The target is a bacterial XRE family transcriptional regulator.

Target sequence: MPSKPKPLQEIVAENVRRERTSLGISQEEFAARCGYHRTYIGAIERAERNITLSTLEALAAALKLDIKELLVRHD

Starting antibody Fv, numbered sequentially along each chain: VH: QVQLQQWGAGLLKPSETLSLTCAVYGVSISGYWWYWIRQPPGKGLEWIGEISTIGITKYNPSLKSRVTISVDTSKNQFSLKLSSVTAADTAVYYCARQLRRTRKNRALALDIWGQGTMVTVSS VL: DIQMTQSPSSLSASVGDRVTITCRASQSNSLTRNWYQQKPGKAPKLLIYAATSLYSGVPSRFSGSGSGTDFTLTISSLQPEDFATYYCQQFYSLSYTFGQGTKLEIK

The two are predicted to dock like this:
Amino acid sequence: MPSKPKPLQEIVAENVRRERTSLGISQEEFAARCGYHRTYIGAIERAERNITLSTLEALAAALKLDIKELLVRHD
Amino acid sequence: QVQLQQWGAGLLKPSETLSLTCAVYGVSISGYWWYWIRQPPGKGLEWIGEISTIGITKYNPSLKSRVTISVDTSKNQFSLKLSSVTAADTAVYYCARQLRRTRKNRALALDIWGQGTMVTVSS
Amino acid sequence: DIQMTQSPSSLSASVGDRVTITCRASQSNSLTRNWYQQKPGKAPKLLIYAATSLYSGVPSRFSGSGSGTDFTLTISSLQPEDFATYYCQQFYSLSYTFGQGTKLEIK
């Protein structure tokens, strides 16, 4: 069966987790850098939150990443 | 061509505040991450801190209580303040830009550096 | 904190020699392996980023490689302008760490 395209919320969750772990930082360290609680970061990475554009910008800034890279589907 | 030009007072007395400015030419300051690094005479490089594209700072824990990094987007400049200086703060101070991360380039390298400012704290 | 150890700390070599400088990270999951060259009185210059990528304008005699916690800078045929101090650098757990430097001198 062809799979449905992933919702953007899941794409962002996967990209944030991938980029965070690639930098070797914990959710707690990452939350502190973003100015958020760890539980919020956890919820984002589990795709439990539909985040604002401002939140997306803060996540990208903390990952030192162009914001568009958080929106790209990976193979 | 992207260039960083830095300035500030080079001779301080103990307890004064070091204040340096870095002007950015050739790109908008808002698109990048900016750094201060120092090098005591004859010694290696020490990271002082950074400021993100949205103004979030991160500092070396050994200096954290004394360091402030800020950005002035209207002037395309960012700055360093280091309070309560001692002779141990004598060093050349550099500003630098981080090379932007992309999917193909994951490096957190500092590709453009200022010319350096020698700061001497008399003792 | 992350520790970086460069070896050797100093090195004498002749023009034309092949030179290798090694950097060892204390953590096996270091992600960023960058090399800088610094001449006396000058700011550092980026040579190699992401372990193996040559920065724009850097001569092809410079190359980088890495394996696990070890990564190297190699100069295949040393030139007179290559006498400098070389620093490795990494980013891990929100920290930037530089090696202590390797001073390369002409024999």

All structures and binding effects described here come from computation, and none has been measured.

The first candidate combines heavy-chain W33E and R106T with light-chain Y92N. Its predicted affinity sinks below that of the starting design, which remains the reference, meaning the best design so far. Heavy-chain Trp33 lies against target Ala61, Lys64 and Leu65 and hydrogen-bonds to the Ala61 backbone. Glutamate trades all this for a salt bridge to Lys64. Heavy-chain Thr106 loses the arginine's bridge to target Glu19, and light-chain Asn92 gives up only a faint contact, so the heavy-chain changes are the likelier causes.

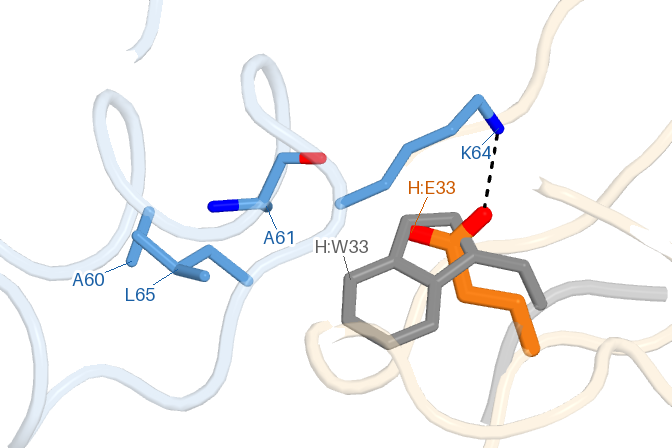
Heavy-chain W33E beside target Ala61, Lys64 and Leu65, with the old side chain gray, the new one orange and target residues blue. In every panel, a dashed line is a polar contact in that particular model; a bond that most other predictions lack is treated as absent in the text.

Swapping in light-chain S30L, Y92R and S93R is predicted to make a stronger binder, and this becomes the reference. Light-chain Arg93 turns the serine's hydrogen bond with target Glu29 into a salt bridge and also reaches the Gly24 backbone. The other two new residues make no lasting contact, while heavy-chain Ile56 settles against target Arg33, Ala61 and Ala62. Both the charge pairing and the added packing may contribute.

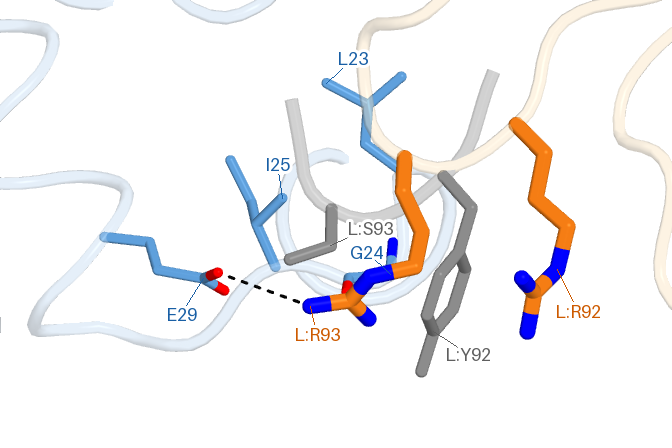
Light-chain S93R and Y92R with target Leu23, Gly24, Ile25 and Glu29.

Heavy-chain R100P with light-chain T52S seems to enhance modelled affinity, and both are carried forward. Heavy-chain Arg100 gives up its salt bridge to target Asp66, and neither new residue holds a steady contact. Next door, however, heavy-chain Arg101 gains a backbone-to-backbone hydrogen bond with target Lys64. Proline restricts backbone motion and may hold CDR-H3 in a shape that suits this pairing.

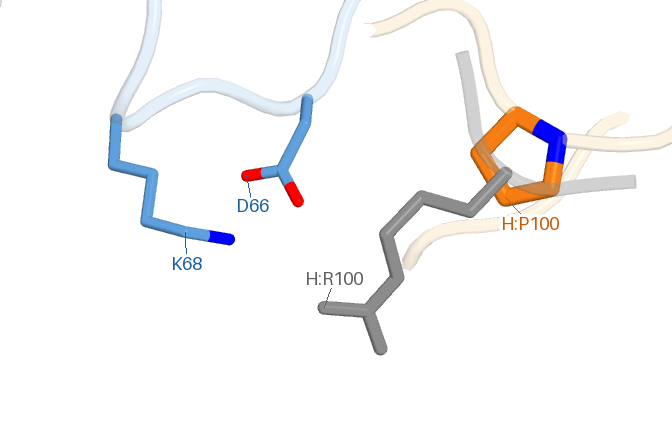
Heavy-chain R100P with target Asp66 and Lys68.

With heavy-chain K58R and R101N plus light-chain F91Y, computed affinity falls far below the reference. Heavy-chain Arg101 bridges to target Glu19, hydrogen-bonds to Ser22 and the backbone around Lys64, and rests along Leu23, Lys64 and Leu65. The short, neutral asparagine keeps only a bond to the Lys64 backbone, which is probably the main cost. Heavy-chain Arg58 also brings positive charge close to target Arg33, and a new hydrogen bond from light-chain Tyr91 to that residue does not rescue the candidate.

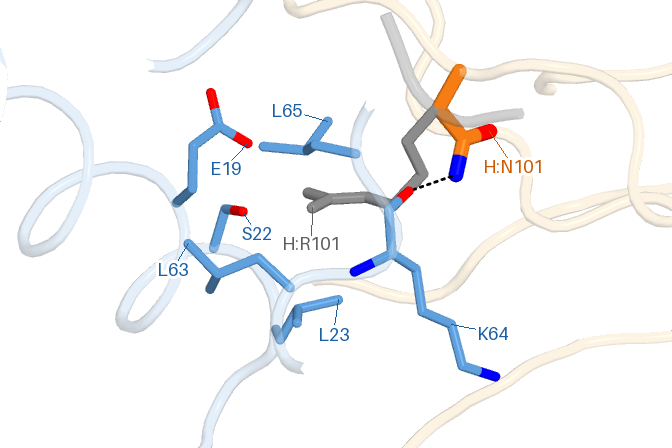
Heavy-chain R101N among target Glu19, Ser22, Leu23, Leu63, Lys64 and Leu65.

Introducing heavy-chain W33V, Y35S and T102D is expected to leave a much weaker binder. The candidate cannot be placed reliably on the target, so its contacts are unknown. In the reference, heavy-chain Trp33 and Tyr35 both engage target Lys64, which small neutral replacements may fail to reach. Heavy-chain Asp102 could also repel target Glu69, which the original threonine just brushes.

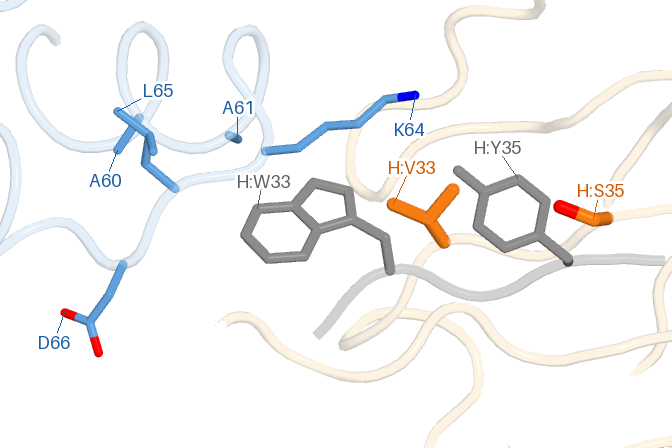
Heavy-chain W33V and Y35S with target Ala61, Lys64, Leu65 and Asp66.

Heavy-chain I56M and L99P appear to raise predicted affinity, and both enter the reference. The methionine covers the same target residues as the isoleucine, namely Arg33, Ala61 and Ala62, while position 99 has no stable contact before or after. New hydrogen bonds join the backbone of heavy-chain Thr57 to target Arg33 and that of heavy-chain Arg103 to target Glu69. The benefit may therefore lie in how the loops sit.

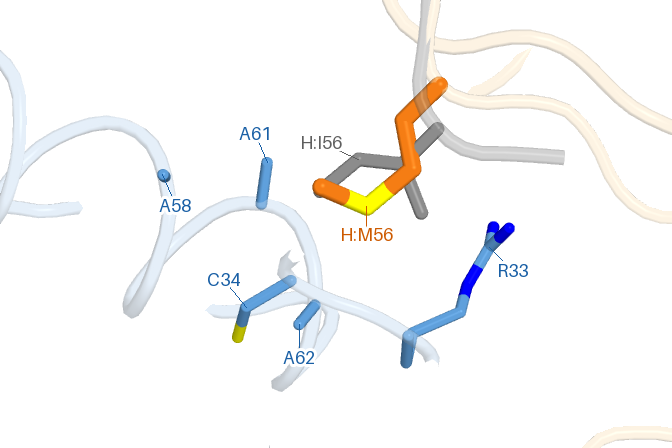
Heavy-chain I56M with target Arg33, Cys34, Ala58, Ala61 and Ala62.

The candidate carrying heavy-chain S52M and P100V drops below the reference in computed affinity. Heavy-chain Met52 presses on target Ala61, which serine only grazes, and heavy-chain Val100 adds target Leu65 to the Asp66 contact that proline now makes. This extra packing does not explain the drop. Losing the proline's rigidity or crowding position 52 might.

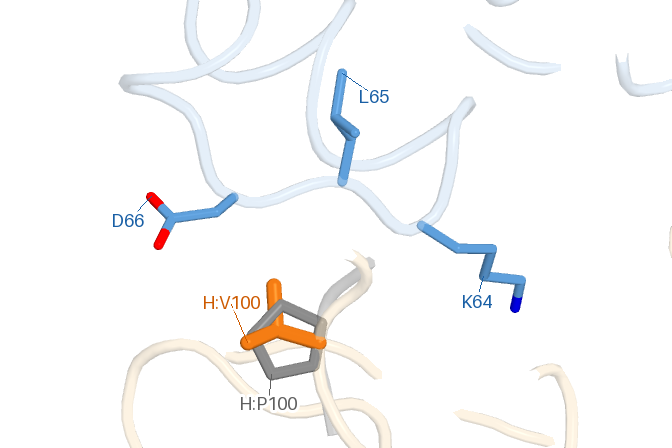
Heavy-chain P100V with target Lys64, Leu65 and Asp66.

Swapping in heavy-chain W33D and Y35E is predicted to give about as good a binder, and the reference stays. Both acids form salt bridges with target Lys64, replacing the tryptophan's packing and backbone bond and the tyrosine's hydrogen bond. Paired negative charges around this lysine can apparently stand in for the aromatic rings.

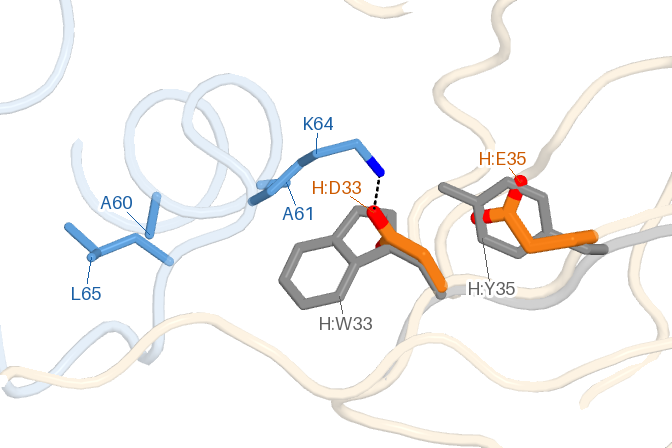
Heavy-chain W33D and Y35E with target Ala60, Ala61, Lys64 and Leu65.

Heavy-chain Q98R with R103Q seems to diminish modelled affinity sharply, and no trustworthy bound arrangement emerges. In the reference, heavy-chain Gln98 sits at the edge of target Lys64, where arginine would add bulk and like charge. Heavy-chain Arg103 bonds to target Glu69 through its backbone, which glutamine could also do, though without a positive charge near that acid. Either substitution could be responsible.

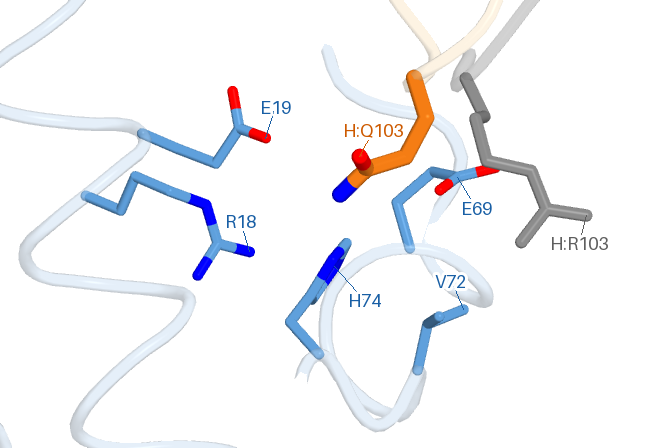
Heavy-chain R103Q, overlaid on the reference's pose, with target Arg18, Glu19, Glu69, Val72 and His74.

For heavy-chain I29F and I54L, predicted affinity stays about level with the reference, and the pair is not kept. Position 29 does not engage the target with either side chain. Heavy-chain Leu54 retains the isoleucine's contact with target Glu57 but loses Ala58 and Ala61. Gains elsewhere, including a hydrogen bond from heavy-chain Gln98 to target Lys64, may balance this.

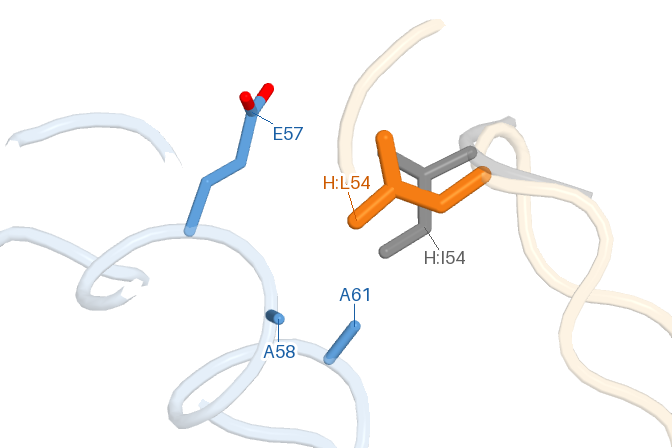
Heavy-chain I54L with target Glu57, Ala58 and Ala61.

Putting in heavy-chain S52V and light-chain L31H is expected to leave binding about equally strong, so the reference holds. Heavy-chain Val52 only skims target Ala61, as serine does. Light-chain His31 keeps the leucine's contact with target Leu23 and adds a hydrogen bond to the Ser22 backbone. Heavy-chain Arg101 meanwhile loses its own bond to that serine, so the exchange may be roughly even.

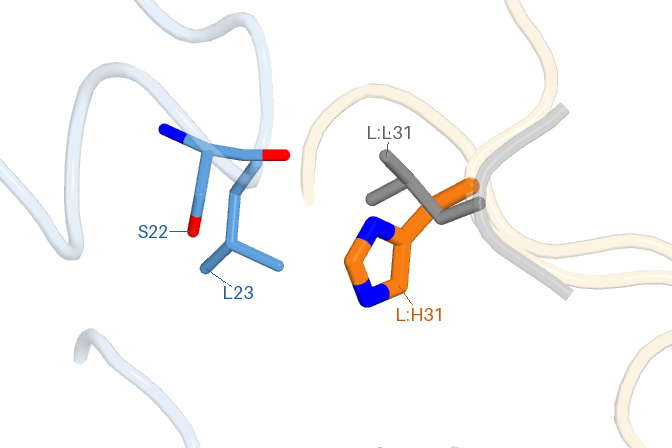
Light-chain L31H with target Ser22 and Leu23.

Heavy-chain E50H with light-chain R93D appears to lower computed affinity. Heavy-chain Glu50 forms salt bridges with target Arg33 and Lys64, whereas histidine offers only a hydrogen bond and packing to Lys64. Light-chain Asp93 loses the bridge to target Glu29 and puts an acid in its neighbourhood. Poorer charge matching at either site is a plausible cause.

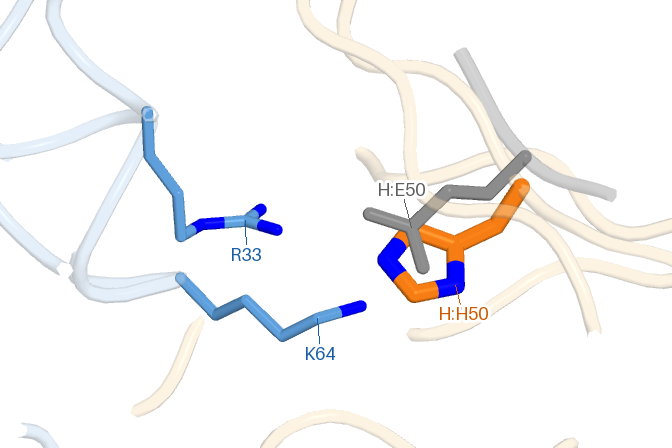
Heavy-chain E50H with target Arg33 and Lys64.

The candidate with heavy-chain K58Q and light-chain L94Y roughly matches the reference in predicted affinity and is not adopted. Heavy-chain Gln58 hydrogen-bonds to and leans on target Arg33, which lysine hardly reaches. Light-chain Tyr94 keeps the leucine's contacts with target Ile25 and Arg33 and extends to Ala62 and Lys64. However, heavy-chain Glu50 and Thr57 both lose their hold on target Arg33, so the new interactions seem to displace existing ones.

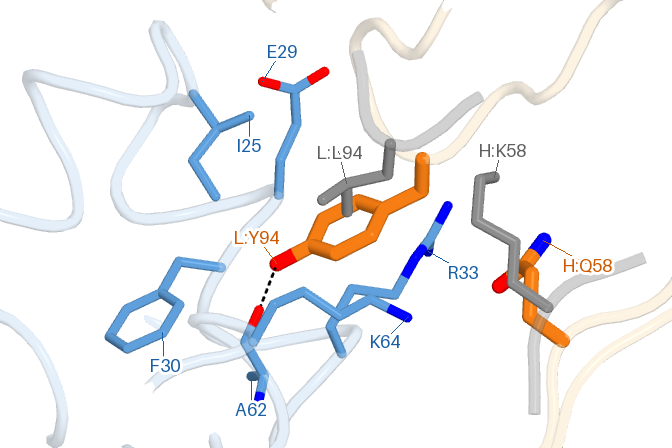
Light-chain L94Y and heavy-chain K58Q with target Ile25, Arg33, Ala62 and Lys64.

Swapping in heavy-chain W33Y and R106P is predicted to weaken the binder. Tyrosine preserves most of the tryptophan's role, including the bond to the target Ala61 backbone, but misses Leu65. Proline removes the salt bridge to target Glu19 and may distort CDR-H3. The first candidate also loses this bridge and fares worse, which suggests that heavy-chain Arg106 matters, although position 33 changes in both cases.

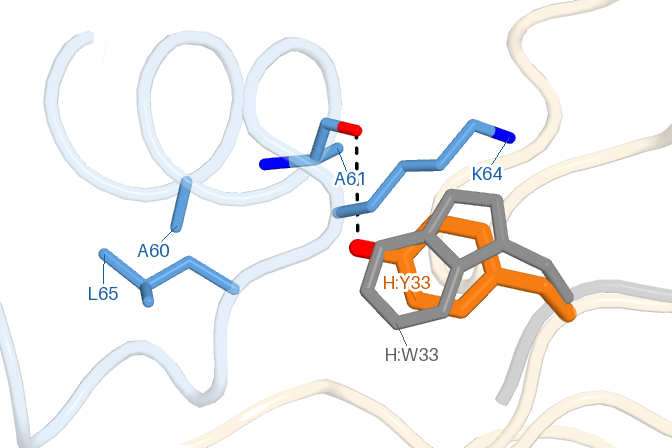
Heavy-chain W33Y with target Ala60, Ala61, Lys64 and Leu65.

Heavy-chain E50D with light-chain R93G seems to leave modelled affinity intact, and the reference is unchanged. The shorter aspartate still pairs with target Lys64 but no longer with Arg33, and glycine gives up the bridge to target Glu29. Those two bridges thus look dispensable. The earlier decline at these positions more likely reflects losing the acid beside target Lys64 or adding one near Glu29.

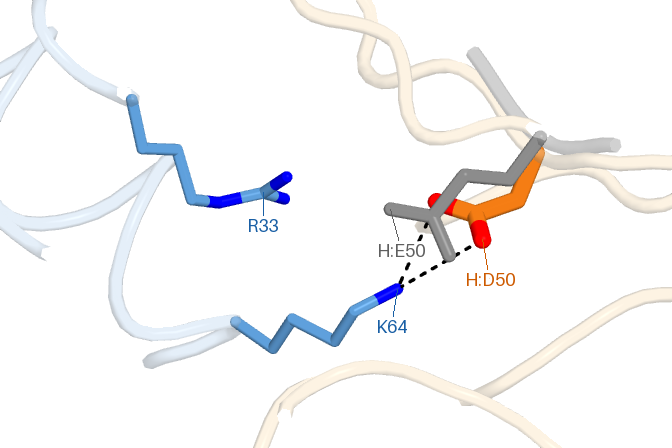
Heavy-chain E50D with target Arg33 and Lys64.

With heavy-chain I54L and K58G, predicted affinity rises above the reference, and both are kept. Heavy-chain Leu54 touches target Glu57 and Ala58 but not Ala61, while glycine removes a positive side chain from beside target Arg33. Heavy-chain Trp33 now meets that arginine, and heavy-chain Gln98 bonds to target Lys64. Since I54L brings no gain alongside I29F, K58G may make the difference. Neutral glutamine at 58 gives no gain in its own combination, so space or flexibility could matter as well as charge.

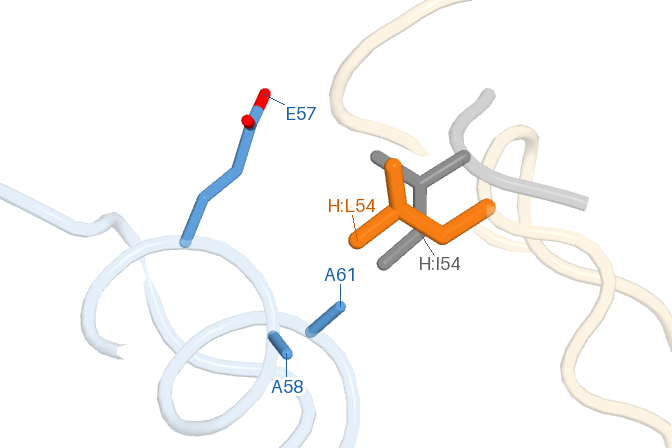
Heavy-chain I54L beside target Glu57, Ala58 and Ala61.

Adding heavy-chain S52N with light-chain Y55Q and S95P is expected to give a similar binder, and the reference stands. Heavy-chain Asn52 comes just within reach of target Ala61, and neither light-chain position makes a lasting contact before or after. Heavy-chain Arg103 and Arg106 gain bridges to target Glu69, perhaps offset as heavy-chain Gln98 and light-chain Phe91 lose interactions with target Lys64.

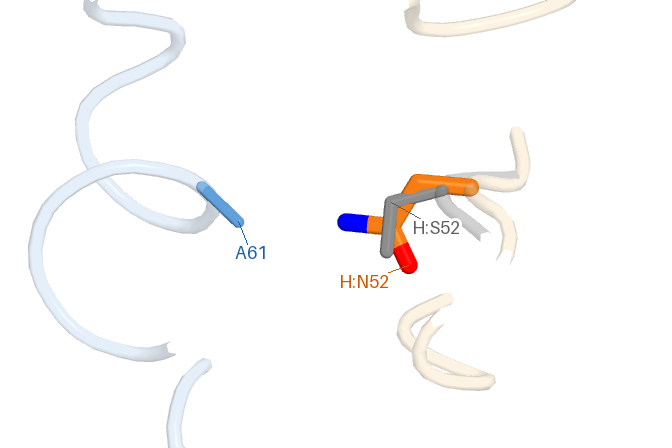
Heavy-chain S52N with target Ala61.

The best design overall carries heavy-chain I54L, I56M, K58G, L99P and R100P with light-chain S30L, T52S, Y92R and S93R. It is predicted to bind far better than the start, with a confidently modelled interface.

Final sequence: VH: QVQLQQWGAGLLKPSETLSLTCAVYGVSISGYWWYWIRQPPGKGLEWIGEISTLGMTGYNPSLKSRVTISVDTSKNQFSLKLSSVTAADTAVYYCARQPPRTRKNRALALDIWGQGTMVTVSS VL: DIQMTQSPSSLSASVGDRVTITCRASQSNLLTRNWYQQKPGKAPKLLIYAASSLYSGVPSRFSGSGSGTDFTLTISSLQPEDFATYYCQQFRRLSYTFGQGTKLEIK

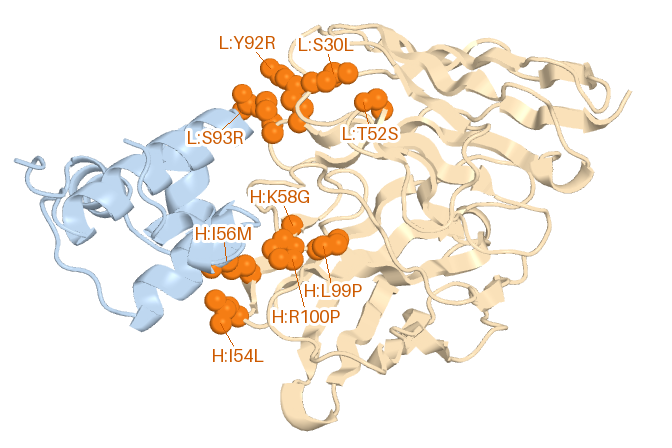
The final complex, with the target pale blue, the binder pale orange and side chains that differ from the start as orange spheres.

The predictions favor a binder that surrounds target Lys64. That means an acid at heavy-chain 50, hydrogen bonds from heavy-chain Tyr35 and Gln98, and packing from heavy-chain Trp33 and Leu108 and light-chain Phe91. Acids at both heavy-chain 33 and 35 are a comparable alternative. Heavy-chain 101 and 106 appear best left as arginines facing target Glu19, with the former also gripping the backbone around target Lys64.

Around this core, the favored designs put hydrophobic side chains at heavy-chain 54 and 56 against the target helix from Glu57 to Ala62, and at light-chain 94 against target Ile25 and Arg33. Prolines at heavy-chain 99 and 100, glycine at heavy-chain 58 and arginine at light-chain 93 all accompany predicted gains, though none is tested alone and the last appears replaceable by glycine.

The predictions argue against shortening heavy-chain Arg101 or Arg106, placing small neutral residues at both heavy-chain 33 and 35, or bringing like charges toward target Glu29, Arg33, Lys64 or Glu69. Each of these warnings is inferred from combined substitutions. Extra contacts alone do not reliably improve computed affinity, particularly when they displace existing ones.